# Mutating a minibinder against a thioesterase domain-containing protein from Hypocreomycetidae

Target sequence: MVMDRDTLENGTPVEKITSWLNLGKNDDGHFTVGDWTAPLVPFIKVVSASAEMPHPHVVFSYTVQPDHCNRMNSLHGGCAASLFDWCTTLPLALICKPGFWMYMGVSRTLNVTYMRPAKSGEEVLIECEIIQVGKNLATLRGVMRRKSDGQILSVCEHGKVSTDPPVSKI

Starting binder sequence: MTNRERFFKDFLSWRVGDLIDENSPLYQELERKVLALVRKYPDVNRIQYDFRELLMRYAEDIEEEARQ

Structure prediction before any mutation:
């Protein structure tokens, strides 16, 4: 029995986020190539999630891969931005419903500040939260933290615009 | 049935299943078209975009059936 509608609508926060993360995963366990995020998603895991208002949040873990790094063997800044883009969006899955952020919107701004490098092989936590969400606009925030010592490596502020169709019931 | 096919079938049910009967000809047509989209594209983002566009094209039909 497929329980995915029940999970998508009524699952625990972790179940909801996991369903969205695994969206591109084939039955053989491999992720579909061709998506922008496909090379990243297999290395992202959900650590915790809460739909509790006013700031729903999700913590992900990610292990820095050699082919995601710059020439200094540190996570490429563009890759970090891509991780933030997807990871800070996913908390919207905890509060979405027909007519309200069901399509996850599109980015209007994505601001990343890099303070310390994330080295190849390191595990980081990507701590994501909804700061504010309304019908049309969402402000999302992310912090990338080294798991071993808790140091903040980079931070992100992400502004999104809803793309839900204007038709009231669709 | 693949994981993606299951996801988008269930996403369709969540999106419109409370509005129209899932056994109706309209719902069955939407489901067939959704599965065709999933099978046509390797890219999940394209599937999601075309899913959204499909529902927009059928919005008036869905709303009319929901009123019955």
């Amino acid at each position: 029995m497929v329980m995915d509608r029940d999970t998508l609508e009524n699952g625990t926060p972790v179940e909801k986020i996991t369903s969205w993360l695994n969206l591109g995963k084939n039955d053989d366990g491999h992720f579909t190539v061709g998506d922008w995020t496909a090379p990243l998603v297999p290395f992202i895991k959900v650590v915790s999630a809460s739909a509790e208002m006013p700031h729903p949040h999700v913590v992900f873990s990610y292990t820095v891969q050699p082919d995601h790094c710059n020439r200094m063997n540190s996570l490429h800044g563009g890759c970090a931005a891509s991780l933030f883009d997807w990871c800070t969006t996913l908390p919207l899955a905890l509060i979405c419903k027909p007519g309200f952020w069901m399509y996850m919107g599109v980015s209007r701004t994505l601001n990343v500040t890099y303070m310390r490098p994330a080295k190849s092989g390191e595990e980081v936590l990507i701590e994501c939260e909804i700061i504010q969400v309304g019908k049309n606009l969402a402000t999302l925030r992310g912090v990338m933290r080294r798991k071993s010592d808790g140091q903040i490596l980079s931070v992100c502020e992400h502004g999104k615009v809803s793309t839900d169709p204007p038709v009231s019931k669709i | 049935m693949t994981n993606r096919e299951r996801f988008f079938k269930d996403f369709l049910s969540w999106r419109v299943g409370d509005l129209i009967d899932e056994n109706s000809p309209l719902y069955q047509e939407l489901e067939r078209k959704v599965l065709a989209l999933v099978r046509k594209y390797p890219d999940v983002n394209r599937i999601q975009y075309d899913f959204r566009e499909l529902l927009m094209r059928y919005a008036e039909d869905i709303e009319e059936e929901a009123r019955q």

All structures and binding changes described here come from computational predictions rather than laboratory measurements.

## Mutant 1: R4K

Problem: What happens when R4K exchanges one positive side chain for another early in the binder's helix 1?

Solution: Predicted affinity is essentially unchanged. R4 rests against target G24, while K4 touches both L23 and G24 and forms a backbone-to-backbone hydrogen bond with L23. The added contacts bring no clear benefit, and the starting design remains the best design so far.

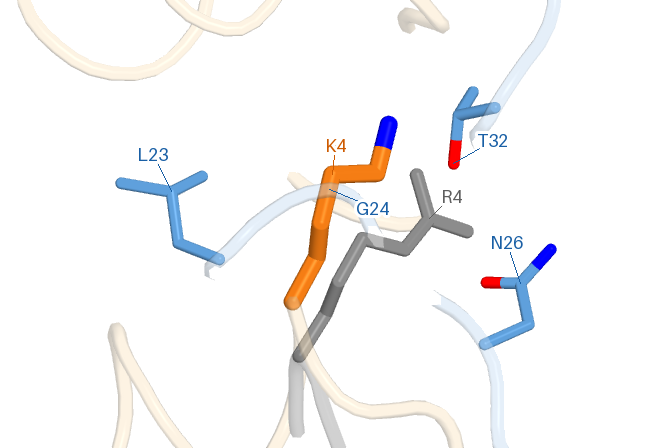
R4K is shown near target L23 and G24, with the old side chain in gray, the new one in orange and target residues in blue. In every panel, a dashed line is a polar contact in that particular model; the text follows the consensus of the predictions, so the two can differ.

## Mutant 2: R6K and L55P

Problem: How does the binder fare with R6K in helix 1 and L55P in helix 3?

Solution: It is predicted to bind worse. Originally, R6 forms a salt bridge with target D27, and L55 lies against target I170. The mutant cannot be placed reliably on the target. Proline may disrupt helix 3, but its effect cannot be separated from that of R6K. Neither mutation is kept.

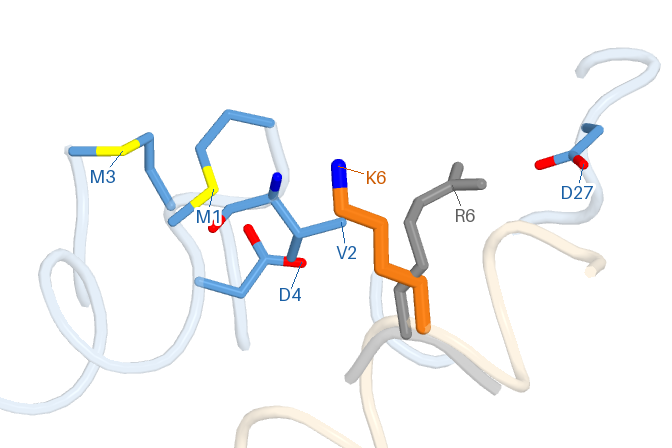
R6K is overlaid on the earlier design's pose, near target M3, D4 and D27.

## Mutant 3: S13G and A59F

Problem: What comes of pairing S13G in helix 1 with A59F in helix 3?

Solution: The pair is computed to be unfavorable and is dropped. S13 sits against target R5 and hydrogen-bonds to it through the binder's backbone, while A59 only grazes target V167 and I170. The mutant's binding position is uncertain. Glycine could loosen the helix, or phenylalanine could be too bulky.

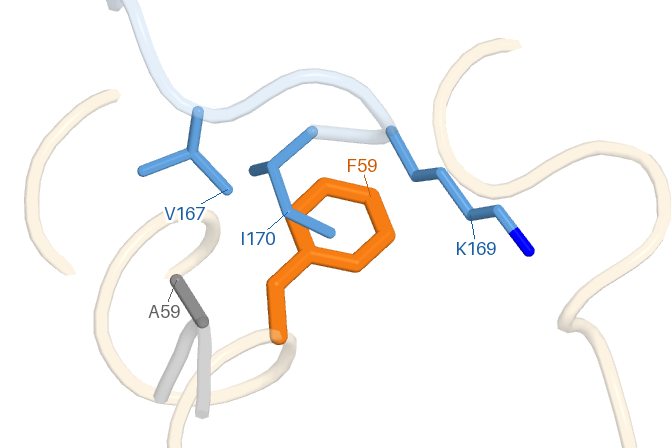
A59F is superimposed on the earlier design's pose, beside target V167, K169 and I170.

## Mutant 4: D43H

Problem: How does D43H, in a binder loop, affect predicted binding?

Solution: The mutant scores about level with the starting design and is not retained. D43 lies close to target D35, putting two negative charges together. H43 removes that pairing, touches target G34 and hydrogen-bonds to its backbone. These contacts look helpful and do not explain the lack of a gain.

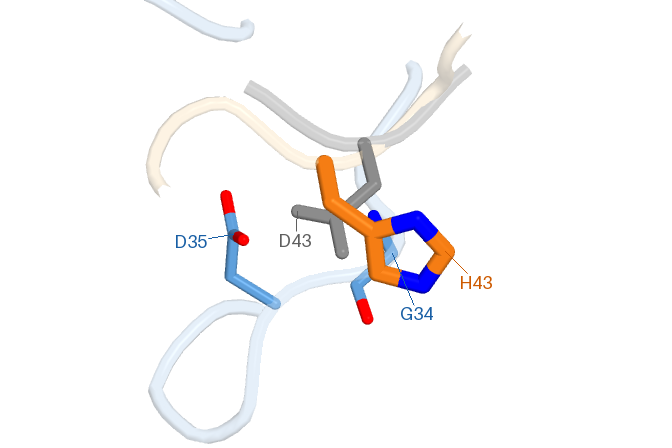
D43H is shown with target G34 and D35.

## Mutant 5: S13Q

Problem: What does the longer polar side chain of S13Q do in helix 1?

Solution: Predicted affinity falls, so serine stays. S13 nestles against target R5, but no dependable arrangement emerges for Q13. Since the hydrogen bond to R5 uses the binder's backbone, glutamine could in principle keep it. Its greater size may instead disturb the local fit.

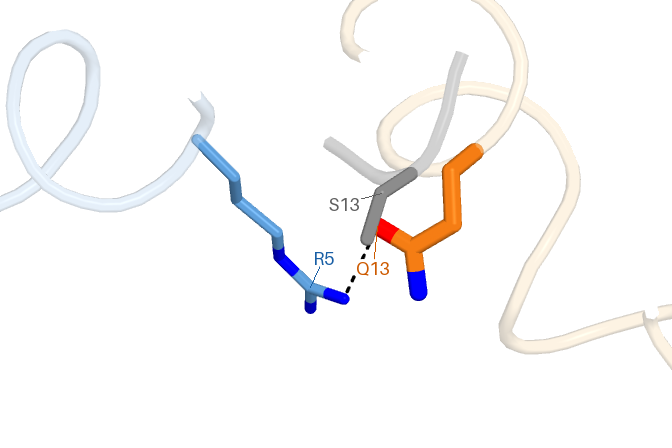
S13Q is shown beside target R5.

## Mutant 6: F11I

Problem: What follows when F11I replaces an aromatic ring in helix 1 with a branched side chain?

Solution: The mutant scores below the starting design and is set aside. F11 packs against target W20, M102 and Y103, while the contacts of I11 cannot be assigned with confidence. Isoleucine is also hydrophobic, but probably lacks the reach and flat face that suit this largely aromatic patch.

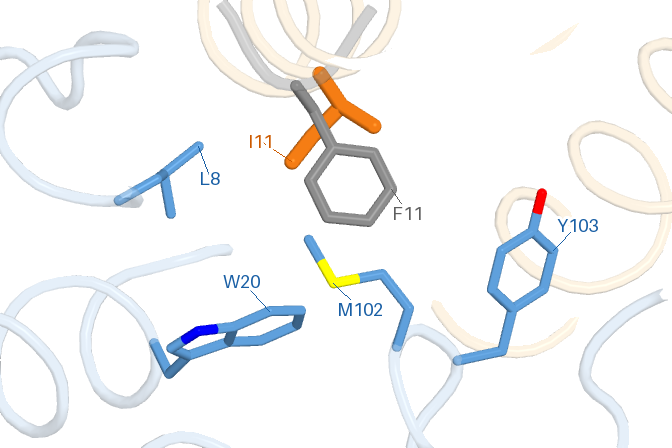
F11I is shown with target L8, W20, M102 and Y103.

## Mutant 7: T2I

Problem: What is the effect of T2I, in the loop at the binder's N-terminus?

Solution: Predicted affinity decreases, and threonine is retained. T2 makes only glancing contact with target D27, and the mutant has no reliable placement, so the contacts explain little. Threonine often caps the start of a helix, a possible role that isoleucine could not fill.

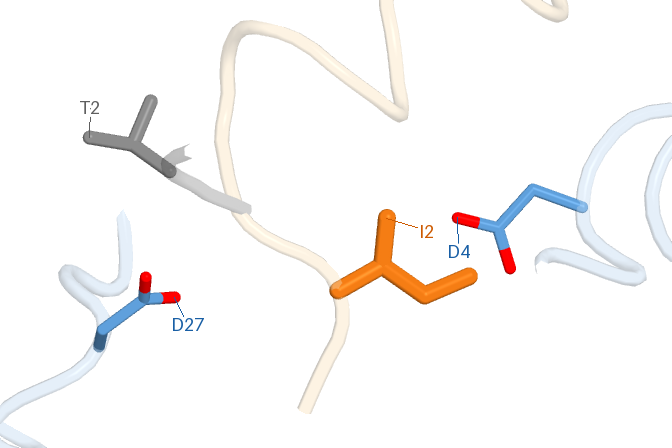
T2I is laid over the earlier design's pose, near target D4 and D27.

## Mutant 8: F7Y

Problem: F7Y adds a hydroxyl to a ring in helix 1. How does the design respond?

Solution: It is predicted to bind worse, so the mutation is discarded. F7 sits among target L8, S19, W20 and L23, a mostly nonpolar group. Where Y7 would sit is uncertain, but its hydroxyl may lack room or a hydrogen-bond partner there.

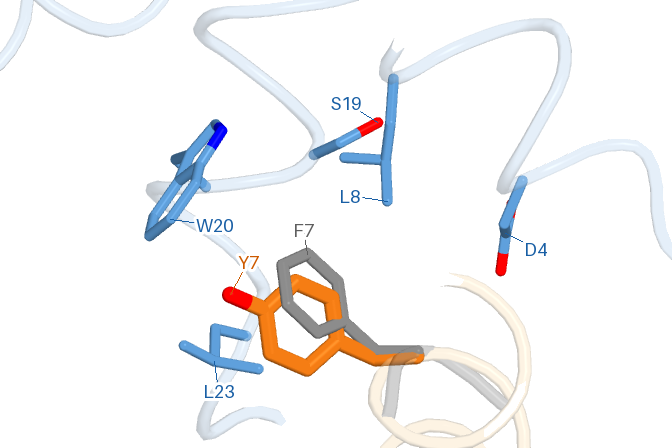
F7Y is overlaid on the earlier design's pose, among target L8, S19, W20 and L23.

## Mutant 9: L19Y

Problem: What happens when L19Y puts a larger, aromatic residue late in helix 1?

Solution: The mutation is computed to be unfavorable. L19 just brushes target K169 and I170, and the mutant yields no trustworthy complex, leaving the cause unclear. The starting design is still the best design so far.

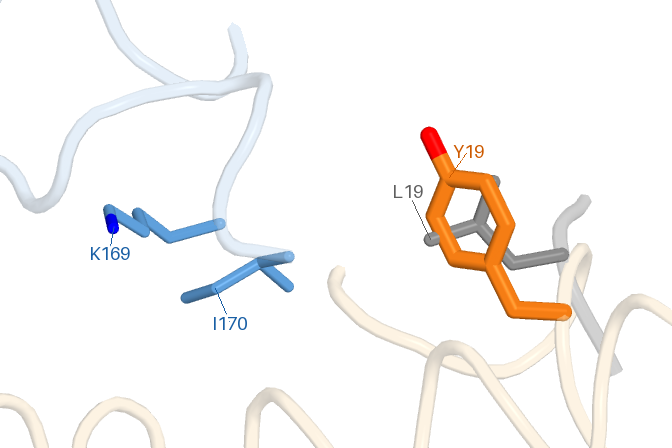
L19Y is shown near target K169 and I170.

## Mutant 10: R4K and D43N

Problem: How does R4K in helix 1 perform alongside the loop mutation D43N?

Solution: Predicted affinity rises sharply, making this the best design so far. K4 lies against target L23, whereas R4 touched G24. Neutral N43 rests on target D35 without the like-charge pairing of aspartate. Elsewhere, binder N3 gains a hydrogen bond to the backbone of target L23, binder W14 reaches target K97, and the backbone of binder N45 hydrogen-bonds to target D35.

R4K alone makes little difference, which points to D43N or the combination. Charge relief is probably only part of the reason, since D43H also removes the charge without a gain. Both mutations carry forward.

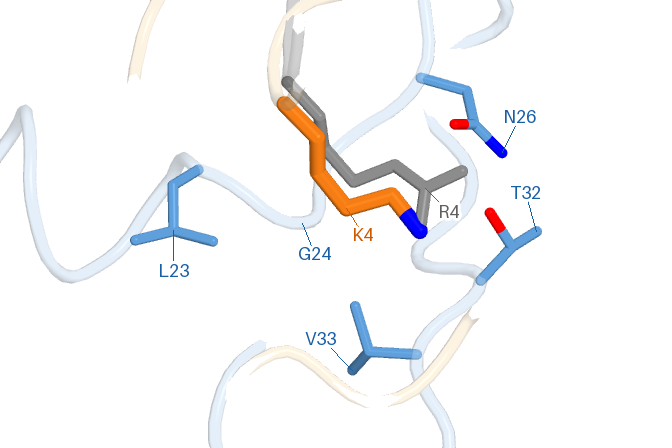
R4K is shown with target L23, G24, N26, T32 and V33.

## Mutant 11: R15P

Problem: What does adding R15P in helix 1 do to this design?

Solution: The mutant is predicted to bind far worse and is dropped. R15 lies along target P98 and M102, while the proline version cannot be positioned with confidence. Proline lacks both arginine's reach and a backbone NH, so it may lose that packing and distort the helix.

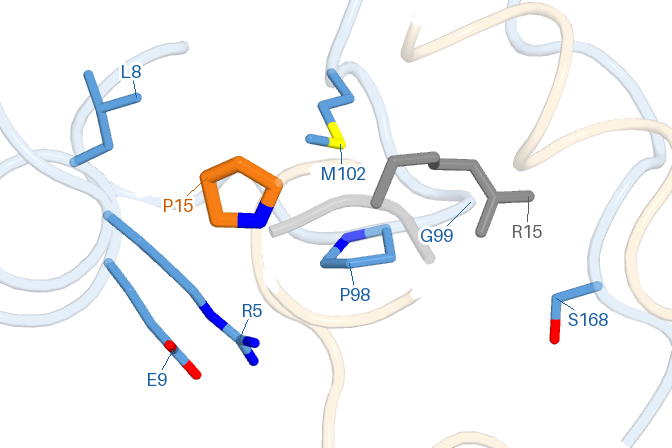
R15P is superimposed on the earlier design's pose, near target P98, G99 and M102.

## Mutant 12: F7M and D10Y

Problem: What results from combining F7M and D10Y, about one turn apart in helix 1?

Solution: Predicted affinity falls steeply, and neither is kept. In the best design so far, F7 contacts target L8, W20 and L23. D10 touches target D4 and R5 and hydrogen-bonds to the D4 backbone. The new contacts are uncertain. Losing the ring at position 7, adding bulk at position 10, or both could be responsible.

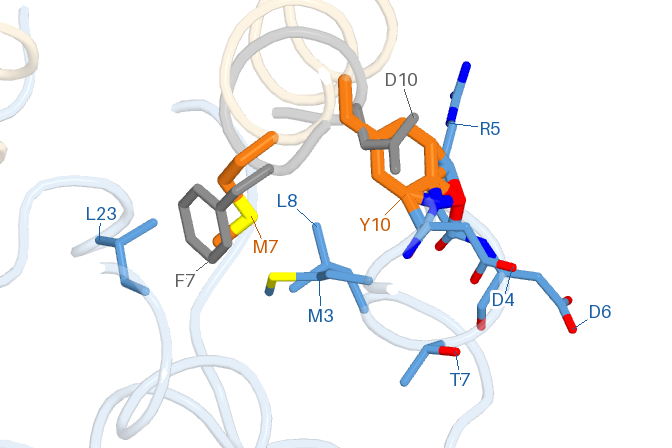
F7M and D10Y are shown with target D4, R5, L8 and L23.

## Mutant 13: D18Q

Problem: How does the design fare when D18Q swaps an acid in helix 1 for a neutral amide?

Solution: It scores far below the best design so far, so aspartate stays. D18 forms a salt bridge with target R5. No reliable complex is obtained with glutamine, which cannot supply the negative charge. The salt bridge therefore appears to be an important anchor.

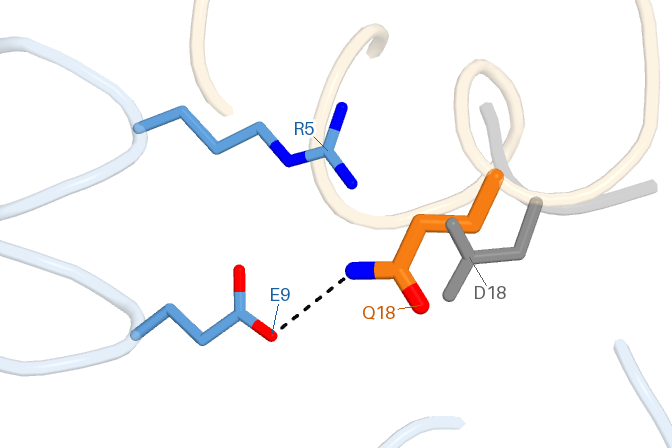
D18Q is shown beside target R5 and E9.

## Mutant 14: F11V and E63V

Problem: What happens with two new valines, F11V in helix 1 and E63V in helix 3?

Solution: The pair is computed to be strongly unfavorable and is rejected. F11 fits against target W20, M102 and Y103, whereas E63 only skims target V167 and K169. Neither valine can be located reliably. Given the F11I result, the lost ring is a likely cause, though E63V may contribute.

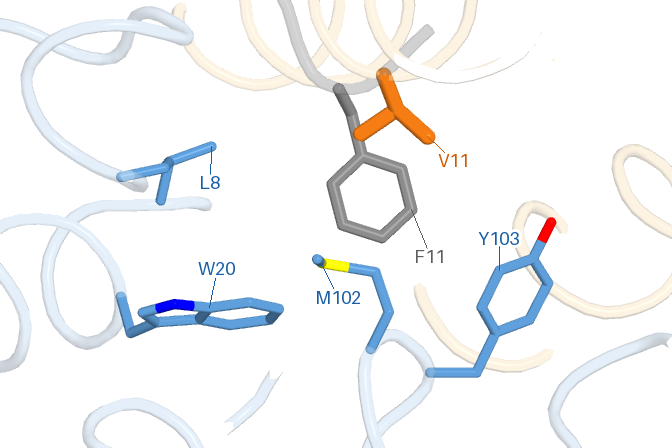
F11V is shown among target L8, W20, M102 and Y103.

## Mutant 15: Q48M

Problem: What is the effect of Q48M, which makes a helix 3 side chain nonpolar?

Solution: Predicted affinity increases, and this becomes the best design so far. Q48 hardly reaches target W20 and Y103, but M48 packs against both. Flexible, sulfur-containing methionine probably suits these rings better than a polar amide does. The gain comes even though binder N3 loses its hydrogen bond to the backbone of target L23.

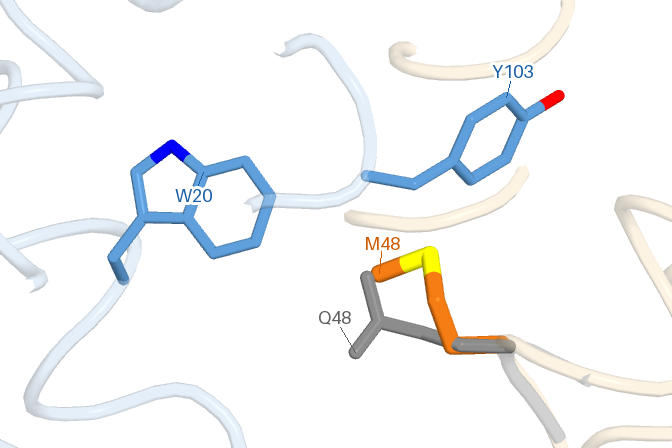
Q48M is shown with target W20 and Y103.

## Mutant 16: F8R

Problem: What follows when F8R introduces a positive charge into helix 1?

Solution: Predicted affinity decreases greatly, so phenylalanine remains. In the best design so far, F8 has only marginal contact with target L23, and the mutant's placement is unresolved. So light a contact does not explain the loss. F8 may instead help support the binder's own fold.

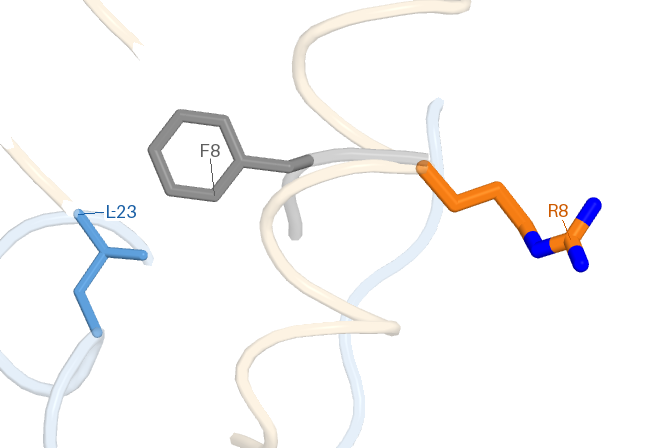
F8R is laid over the earlier design's pose, next to target L23.

## Mutant 17: R6V and S13E

Problem: How do R6V and S13E, both in helix 1, perform together?

Solution: The mutant is predicted to bind worse and is not carried forward. R6 only brushes target V2 and M3, while V6 settles against M3. E13 keeps serine's packing and backbone hydrogen bond with target R5 but gains no salt bridge. Binder R15 also loses a hydrogen bond to the backbone of target I170. That loss may matter, though neither mutation can be singled out.

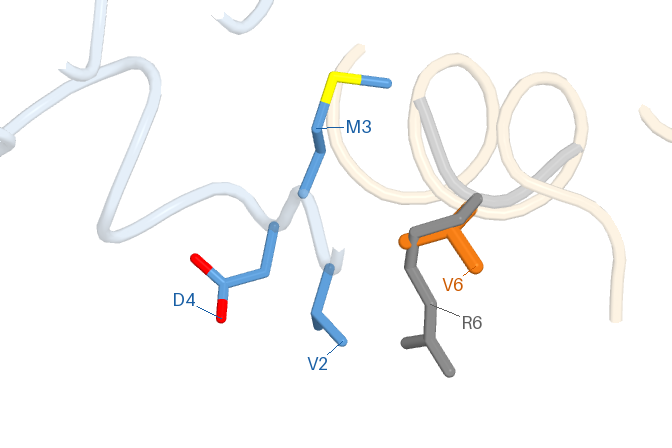
R6V is shown near target V2, M3 and D4.

## Mutant 18: D10A

Problem: What happens when D10A trims an acidic side chain in helix 1 to a methyl group?

Solution: The mutant is predicted to bind far better and becomes the best design so far. A10 gives up aspartate's hydrogen bond to the backbone of target D4, but still touches D4 and R5 and now meets L8. Binder N3 also gains contact with target M3. Alanine favors helices and removes a negative charge beside the acidic target D4, which may allow a closer fit that outweighs the lost bond.

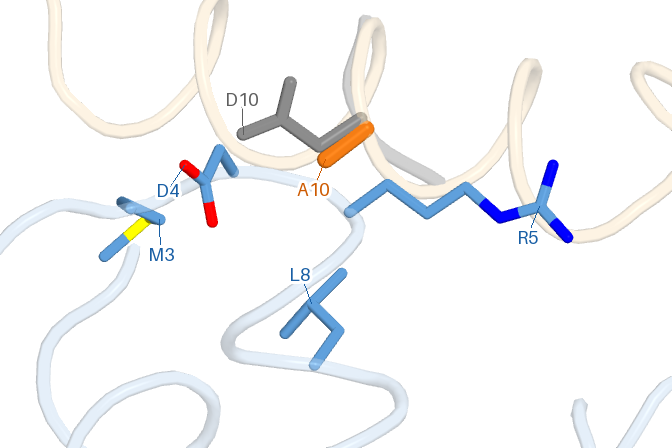
D10A is shown with target M3, D4, R5 and L8.

## Mutant 19: N3V and A10F

Problem: What comes of making helix 1 more hydrophobic with N3V and A10F?

Solution: The mutant scores far below the best design so far, and both mutations are dropped. N3 touches target M3 and L23 and hydrogen-bonds to the K25 backbone, whereas V3 instead bonds through its own backbone to target D27. F10 keeps contact with target D4 and R5 but trades L8 for M3.

Binder N43 gains contact with target G34, yet binder K4 loses its backbone hydrogen bond with target L23, and binder F7 loses contact with target M3. The large new ring may displace the helix, although the lost asparagine could matter as much.

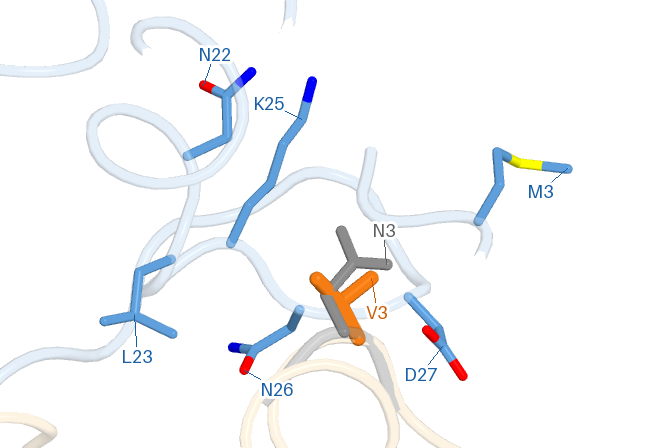
N3V is shown near target M3, L23, K25 and D27.

## The best design overall

Mutant 18 ranks highest. It carries R4K, D10A, D43N and Q48M, has a confidently modelled interface, and is predicted to bind far better than the starting design.

Final binder sequence: MTNKERFFKAFLSWRVGDLIDENSPLYQELERKVLALVRKYPNVNRIMYDFRELLMRYAEDIEEEARQ

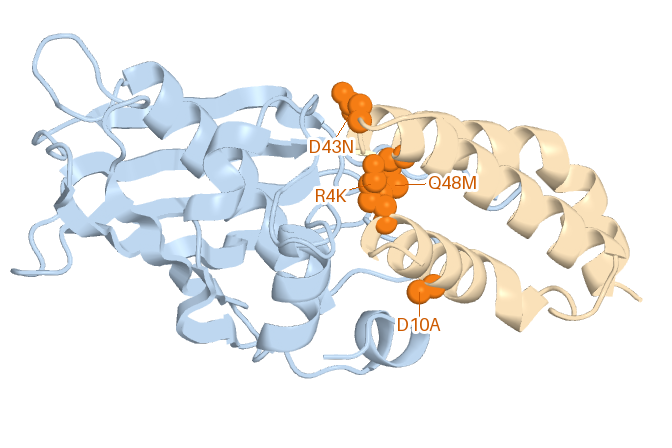
The whole final complex is shown with the target in pale blue, the binder in pale orange and side chains that differ from the start as orange spheres.

## What does this target want from a binder?

The predictions favor an aromatic face on binder helix 1, with F7 against target L8, W20 and L23, and F11 against target W20, M102 and Y103. Methionine at binder position 48 extends the packing on W20 and Y103. Binder W14 reaches from target R5 to P98 and M102, and binder R52 meets target Y103, T163 and P165, though neither is tested by mutation.

The preferred charge depends on the neighbor. Aspartate at binder position 18 pairs with target R5, while the best design has small, neutral alanine at position 10 beside target D4, and asparagine at position 43 beside target D35, introduced together with binder K4. Serine remains the favored residue among those tried at position 13.

The predictions argue against replacing the binder's phenylalanines at 7, 8 and 11, neutralizing D18, or assuming that lightly contacting residues such as T2 and L19 are free to change. Prolines within the helices and large rings at position 10 also look unfavorable, although much of that evidence comes from paired mutations.